# Stepwise edits to a minibinder against the IsdH NEAT domain

The target was the NEAT domain of iron-regulated surface determinant protein H (IsdH) from Staphylococcus aureus.

Target sequence: TADNWRPIDFQMKNDKGERQFYHYASTVEPATVIFTKTGPIIELGLKTASTWKKFEVYEGDKKLPVELVSYDSDKDYAYIRFPVSNGTREVKIVSSIEYGENIHEDYDYTLMVFAQPITNNPDDYVD

Starting minibinder: SDEELARIFAFAKELAKEYFKRIGGGDIDREELMEYIVRRLKRDVDLSPEEFFIIIEMLEDEDVMDELIEYAKQ

All structures and outcomes described here were computed, and none was measured experimentally.

## Step 1. E31D and E32D

Two glutamates in binder helix 2 were shortened to aspartate. E31 had formed a salt bridge with target R19, while E32 had no stable contact. With both edits in place, predicted binding was about the same as for the starting sequence, which remained the working design. D31 lay against target R19 and F21, and D32 took over the salt bridge, so the charge pairing seemed simply to have moved along the helix.

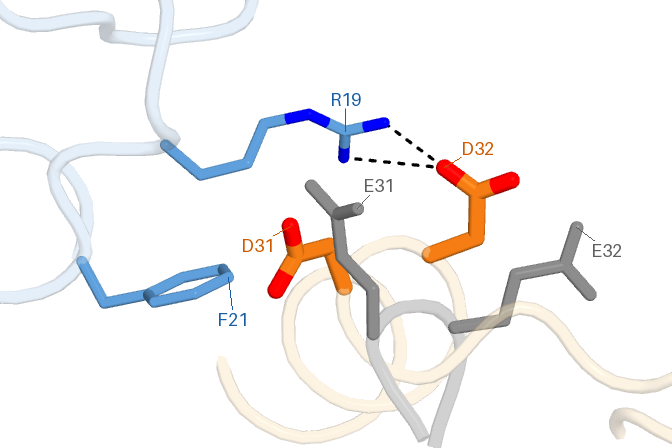
E31D and E32D beside target R19 and F21, with old side chains gray, new ones orange and target residues blue. These views use one predicted model apiece and draw its polar contacts as dashes; the description keeps to bonds found in a majority of the models.

## Step 2. A6R, D27V, F52M and I55V

Of these four binder residues, only F52 in helix 3 had consistently touched the target, at A25. The edited binder was predicted to match the working design and was not kept. M52 still rested on target A25, suggesting that this small nonpolar patch accepted a flexible chain as well as an aromatic ring. The other new residues made no lasting contact.

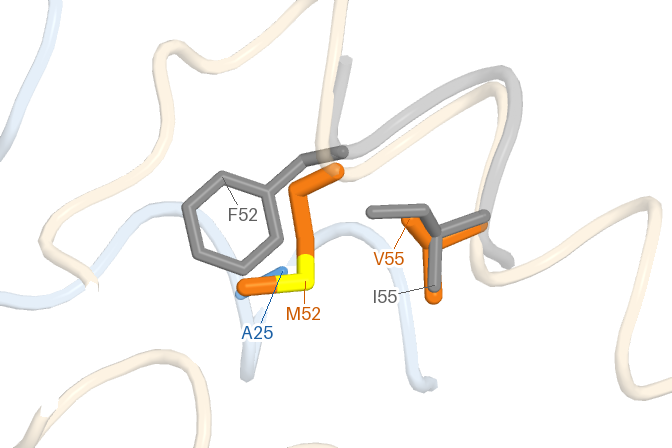
F52M and I55V with target A25, the old binder superposed on the new pose.

## Step 3. M34L and E50T

Binder M34 in helix 2 had packed against target F21, and E50 in helix 3 had grazed target Y99 and I103. For this variant, binding was expected to be on par with the working design's, and neither edit was retained. The pose shifted, with L34 still against target F21 and T50 hydrogen-bonded to target Y99. Leucine apparently supplied the same hydrophobic contact as methionine, and the added bond brought no evident net gain.

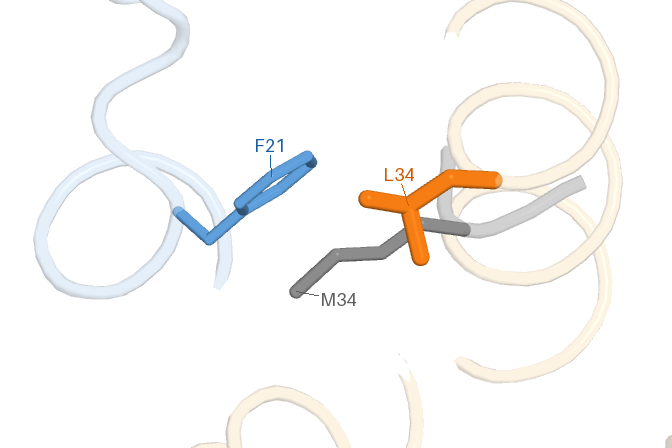
M34L beside target F21.

## Step 4. K42F and P49Y

Aromatic residues replaced binder K42 in helix 2 and P49 in helix 3. K42 had formed a salt bridge with target E29, hydrogen bonds with Y24, T27 and K47, and a contact with A25. P49 had rested on target T48 and Y99. With these edits in place, predicted binding was weaker than for the working design, and both were discarded. The binder could not be placed reliably. Excess bulk or the loss of lysine's polar bonds were possible causes, but neither could be confirmed.

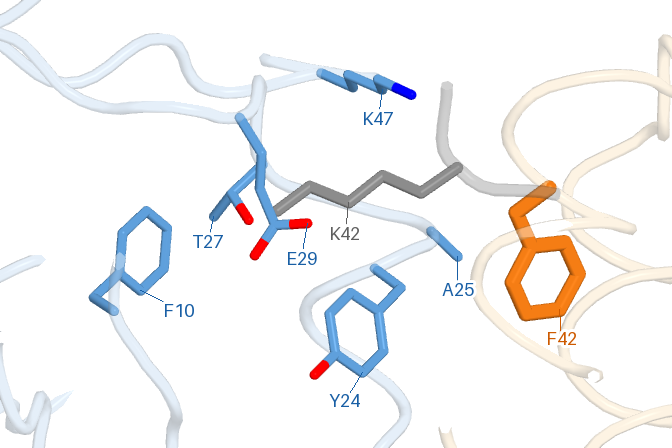
K42F with target F10, Y24, A25, T27, E29 and K47.

## Step 5. F11I, P49V, E50P and K73Q

Binder P49 had contacted target T48 and Y99, E50 had brushed target Y99 and I103, and F11 and K73 had no regular partners. The edited binder was predicted to underperform the working design slightly and was set aside. Its pose was again uncertain, so contacts could not explain the small loss.

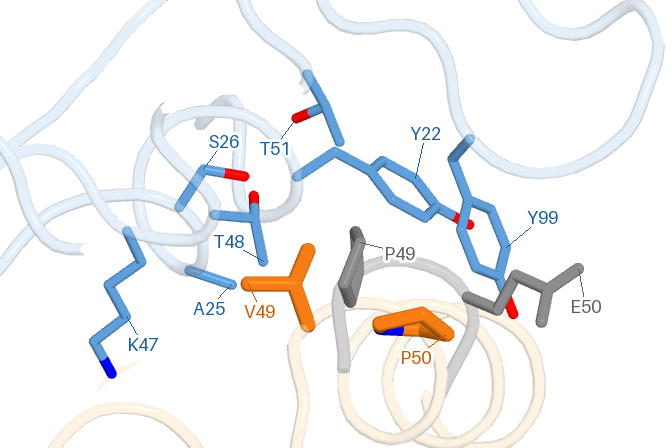
P49V and E50P with target Y22, A25, S26, K47, T48, T51 and Y99.

## Step 6. A6R, E31D, E32D and P49V

Four earlier edits were recombined. Binder E31 had paired with target R19 and P49 had touched target T48 and Y99, whereas A6 and E32 had no stable contacts. Binding was expected to be stronger than the working design's, and this variant took its place.

D31 lay against target R19 and F21 and made a backbone hydrogen bond to R19, while D32 supplied the salt bridge. V49 packed against target K47 and T48, and R6 made no lasting contact. The branched valine may have suited this target loop, but each edit had already appeared in a variant that brought no gain, so the benefit could be assigned only to the combination.

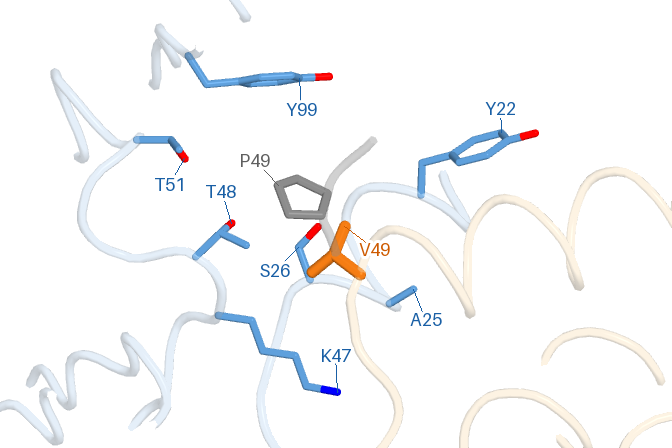
P49V with target Y22, A25, S26, K47, T48, T51 and Y99.

## Step 7. F52M and E57D

In binder helix 3, F52 had rested on target A25, and E57 had only just reached target Y22. With both edits in place, predicted binding was far stronger than for the working design, and both were carried forward. M52 kept the A25 contact, while D57 packed against target Y22 and hydrogen-bonded to it. The shorter acid plausibly held its carboxylate in a better position for the tyrosine. Because F52M had been part of a neutral variant in step 2, E57D was the likelier contributor, although it was not tested alone.

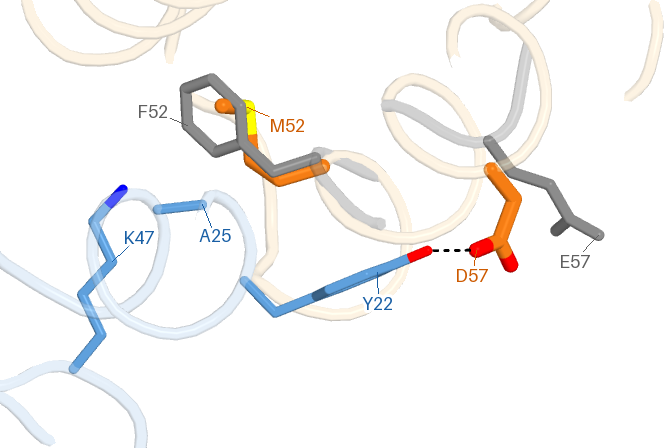
F52M and E57D with target Y22, A25 and K47.

## Step 8. A12S and G26A

Neither binder A12, in helix 1, nor G26, in a loop, had steadily touched the target. The edited binder was predicted to underperform the working design and was dropped. The new residues also lacked target partners, but binder D31 lost its packing against target R19 and F21, and E35 lost its hydrogen bond to target Q11, although E35 and V38 gained packing. The edits may have acted indirectly, by altering helix packing or restricting the loop.

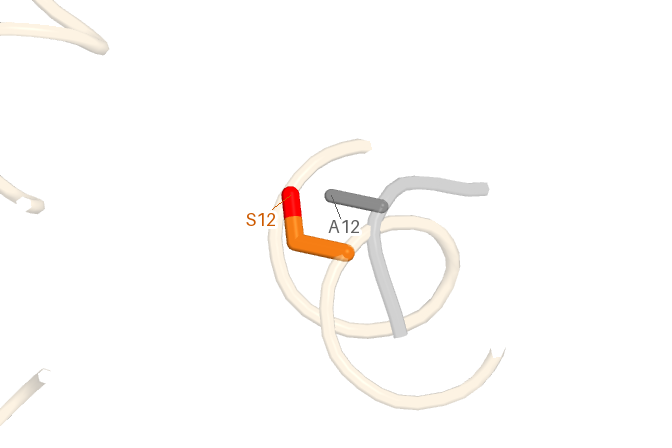
A12S, with no target residue near enough to be drawn.

## Step 9. D29E, D44E, E50K and E60K

Two binder aspartates without stable contacts were lengthened, and two helix 3 charges were reversed. E50 had grazed target Y99, and E60 had grazed target F21 and Y22. Binding was expected to be on par with the working design's, so the edits were not kept. Binder K60 lay against target Y22, K50 had no regular partner, and binder E29 brushed target R19. Charge at these peripheral positions appeared to matter little.

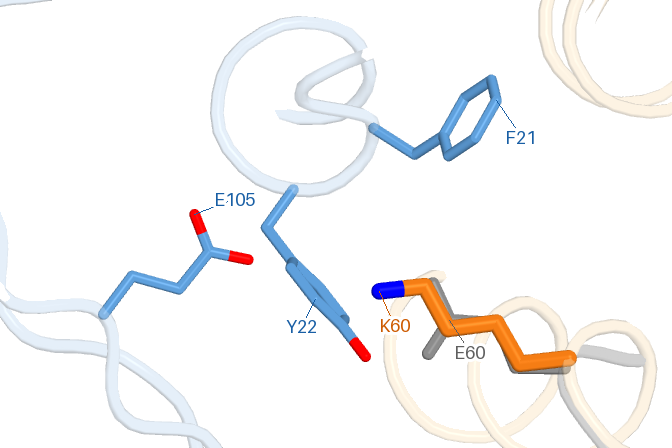
E60K with target F21, Y22 and E105.

## Step 10. Y36F, E50P, D66N and K73Q

Among these binder residues, only E50 had even a light contact, with target Y99. With the four edits in place, modelled binding was slightly stronger than for the working design, and all were adopted. None of the new residues touched the target consistently, but binder R39 gained a contact with target D9 and a hydrogen bond to target Y24. The small benefit was probably indirect and could not be traced to one edit.

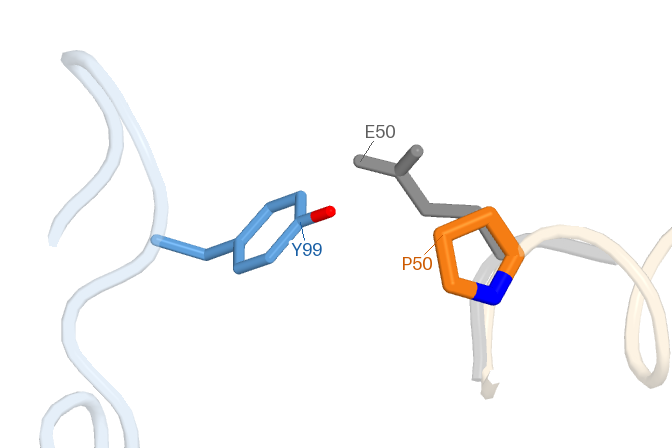
E50P beside target Y99.

## Step 11. D31E and V49P

Two binder positions reverted to their starting residues. D31 had packed against target R19 and F21, and V49 against target K47 and T48. This binder was predicted to underperform the working design by a wide margin and was rejected. E31 regained its salt bridge with target R19 but left F21, P49 touched target S26, K47 and T48, and binder R39 lost its packing against target D9. These modest changes did not explain the size of the loss. Together with step 6, the result suggested that D31, V49 or both mattered in this background.

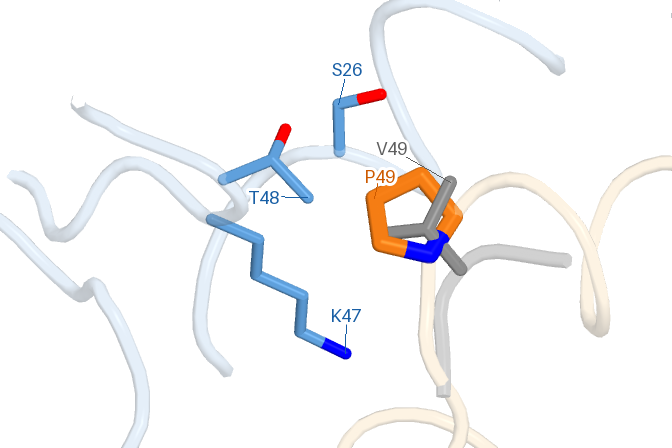
V49P with target S26, K47 and T48.

## Step 12. D32T, K42A, D46V and E60F

Four charged binder residues were replaced. D32 had paired with target R19, and K42 had bonded to target Y24, T27 and E29. D46, in a loop, had formed a salt bridge with target K75 and a hydrogen bond with Y77, while E60 had skimmed target F21 and Y22. Binding was expected to be far weaker than the working design's, and the variant was discarded.

T32 scarcely reached target R19, V46 lost both partners, and A42 had only packing against target Y24 and a backbone hydrogen bond to K47. F60 settled against target F21 and Y22, but the added aromatic contact apparently could not offset the lost salt bridges.

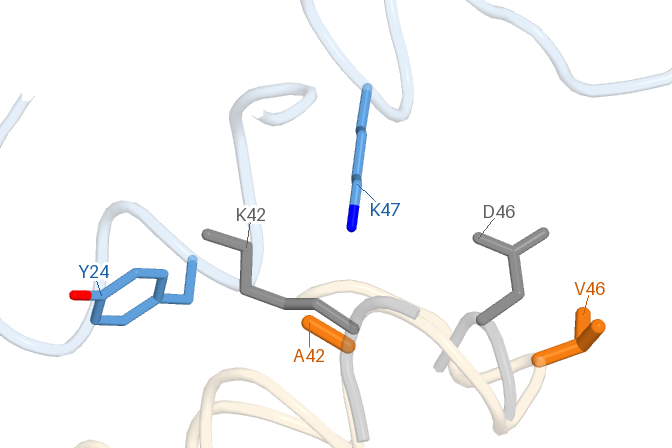
K42A and D46V with target Y24 and K47, the old binder superposed on the new pose.

## Step 13. K42A and I54E

Binder K42 had bonded to target Y24, T27 and E29, whereas I54 in helix 3 had no stable contact. With these edits in place, predicted binding was stronger than for the working design, and both were carried forward. A42 only brushed target Y24, A25 and K47, and E54 found no target partner. Binder E35 traded its hydrogen bond to target Q11 for one to Y24 and gained packing against F21, while V49 reached target S26.

A small residue at position 42 may have let its neighbors settle more closely, although I54E could also have contributed. The lysine's bonds appeared dispensable, which pointed to the other edits, or their combination with K42A, for the loss in step 12.

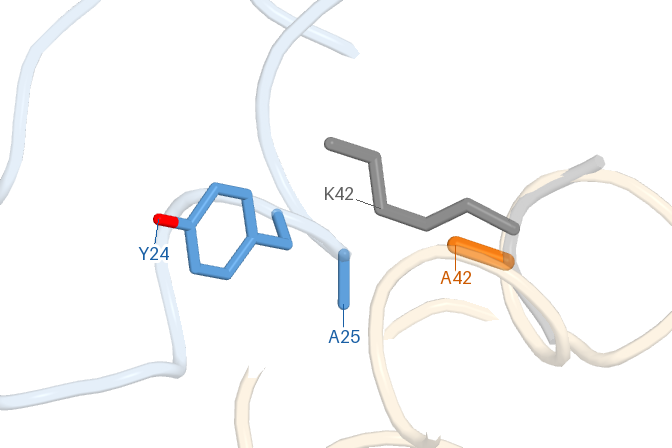
K42A with target Y24 and A25, the old binder superposed on the new pose.

## Step 14. R6A, R22K, M34I and P50Y

Binder M34 had touched target F21, and P50 by now rested on target Y99. The two helix 1 arginines had no lasting contacts. The edited binder was predicted to match the working design and was not kept. I34 and Y50 retained the same partners, suggesting tolerance of different shapes at both sites, although binder V49 and F53 lost contact with target Y99 and I97, respectively.

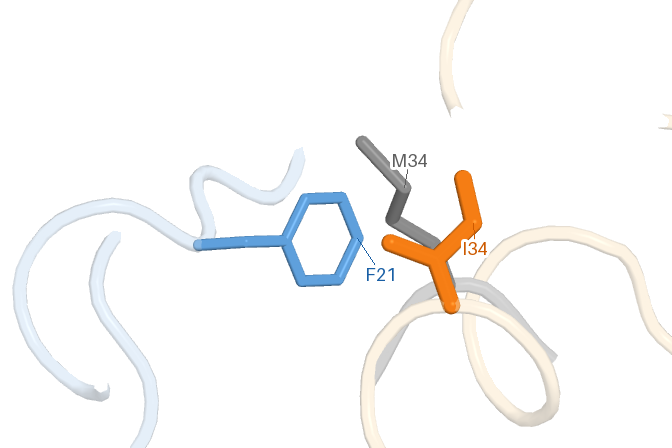
M34I beside target F21.

## Final design and what the predictions favored

The best design came from step 13 and was predicted to bind far more strongly than the start, with a confidently modelled interface. It carried A6R, E31D, E32D, Y36F, K42A, P49V, E50P, F52M, I54E, E57D, D66N and K73Q.

Final sequence: SDEELRRIFAFAKELAKEYFKRIGGGDIDRDDLMEFIVRRLARDVDLSVPEMFEIIDMLEDEDVMNELIEYAQQ

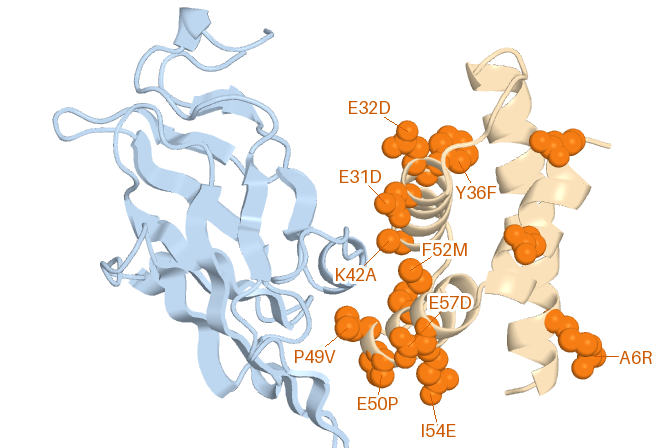
The final complex, with the target pale blue, the binder pale orange and side chains that differ from the start as orange spheres.

The predictions favored a nonpolar face on binder helices 2 and 3, bordered by charged residues. On helix 2, the acids D31, D32 and E35 engaged target R19, and R39 paired with target D9 and E29. Binder M34 and V38 covered target F21 and Y24, with leucine or isoleucine also tolerated at position 34. Alanine sufficed at position 42.

On helix 3, the preferred arrangement placed valine at position 49 against target S26, K47, T48 and Y99. Hydrophobic M52, F53 and I56 covered the patch around target F21, Y22 and A25, and a short acid at position 57 hydrogen-bonded to target Y22.

The predictions disfavored several sets of binder edits, each tested only as a group: aromatics at positions 42 and 49, the joint return to E31 and P49, removal of the charges at positions 32, 42, 46 and 60, and A12S with G26A outside the interface.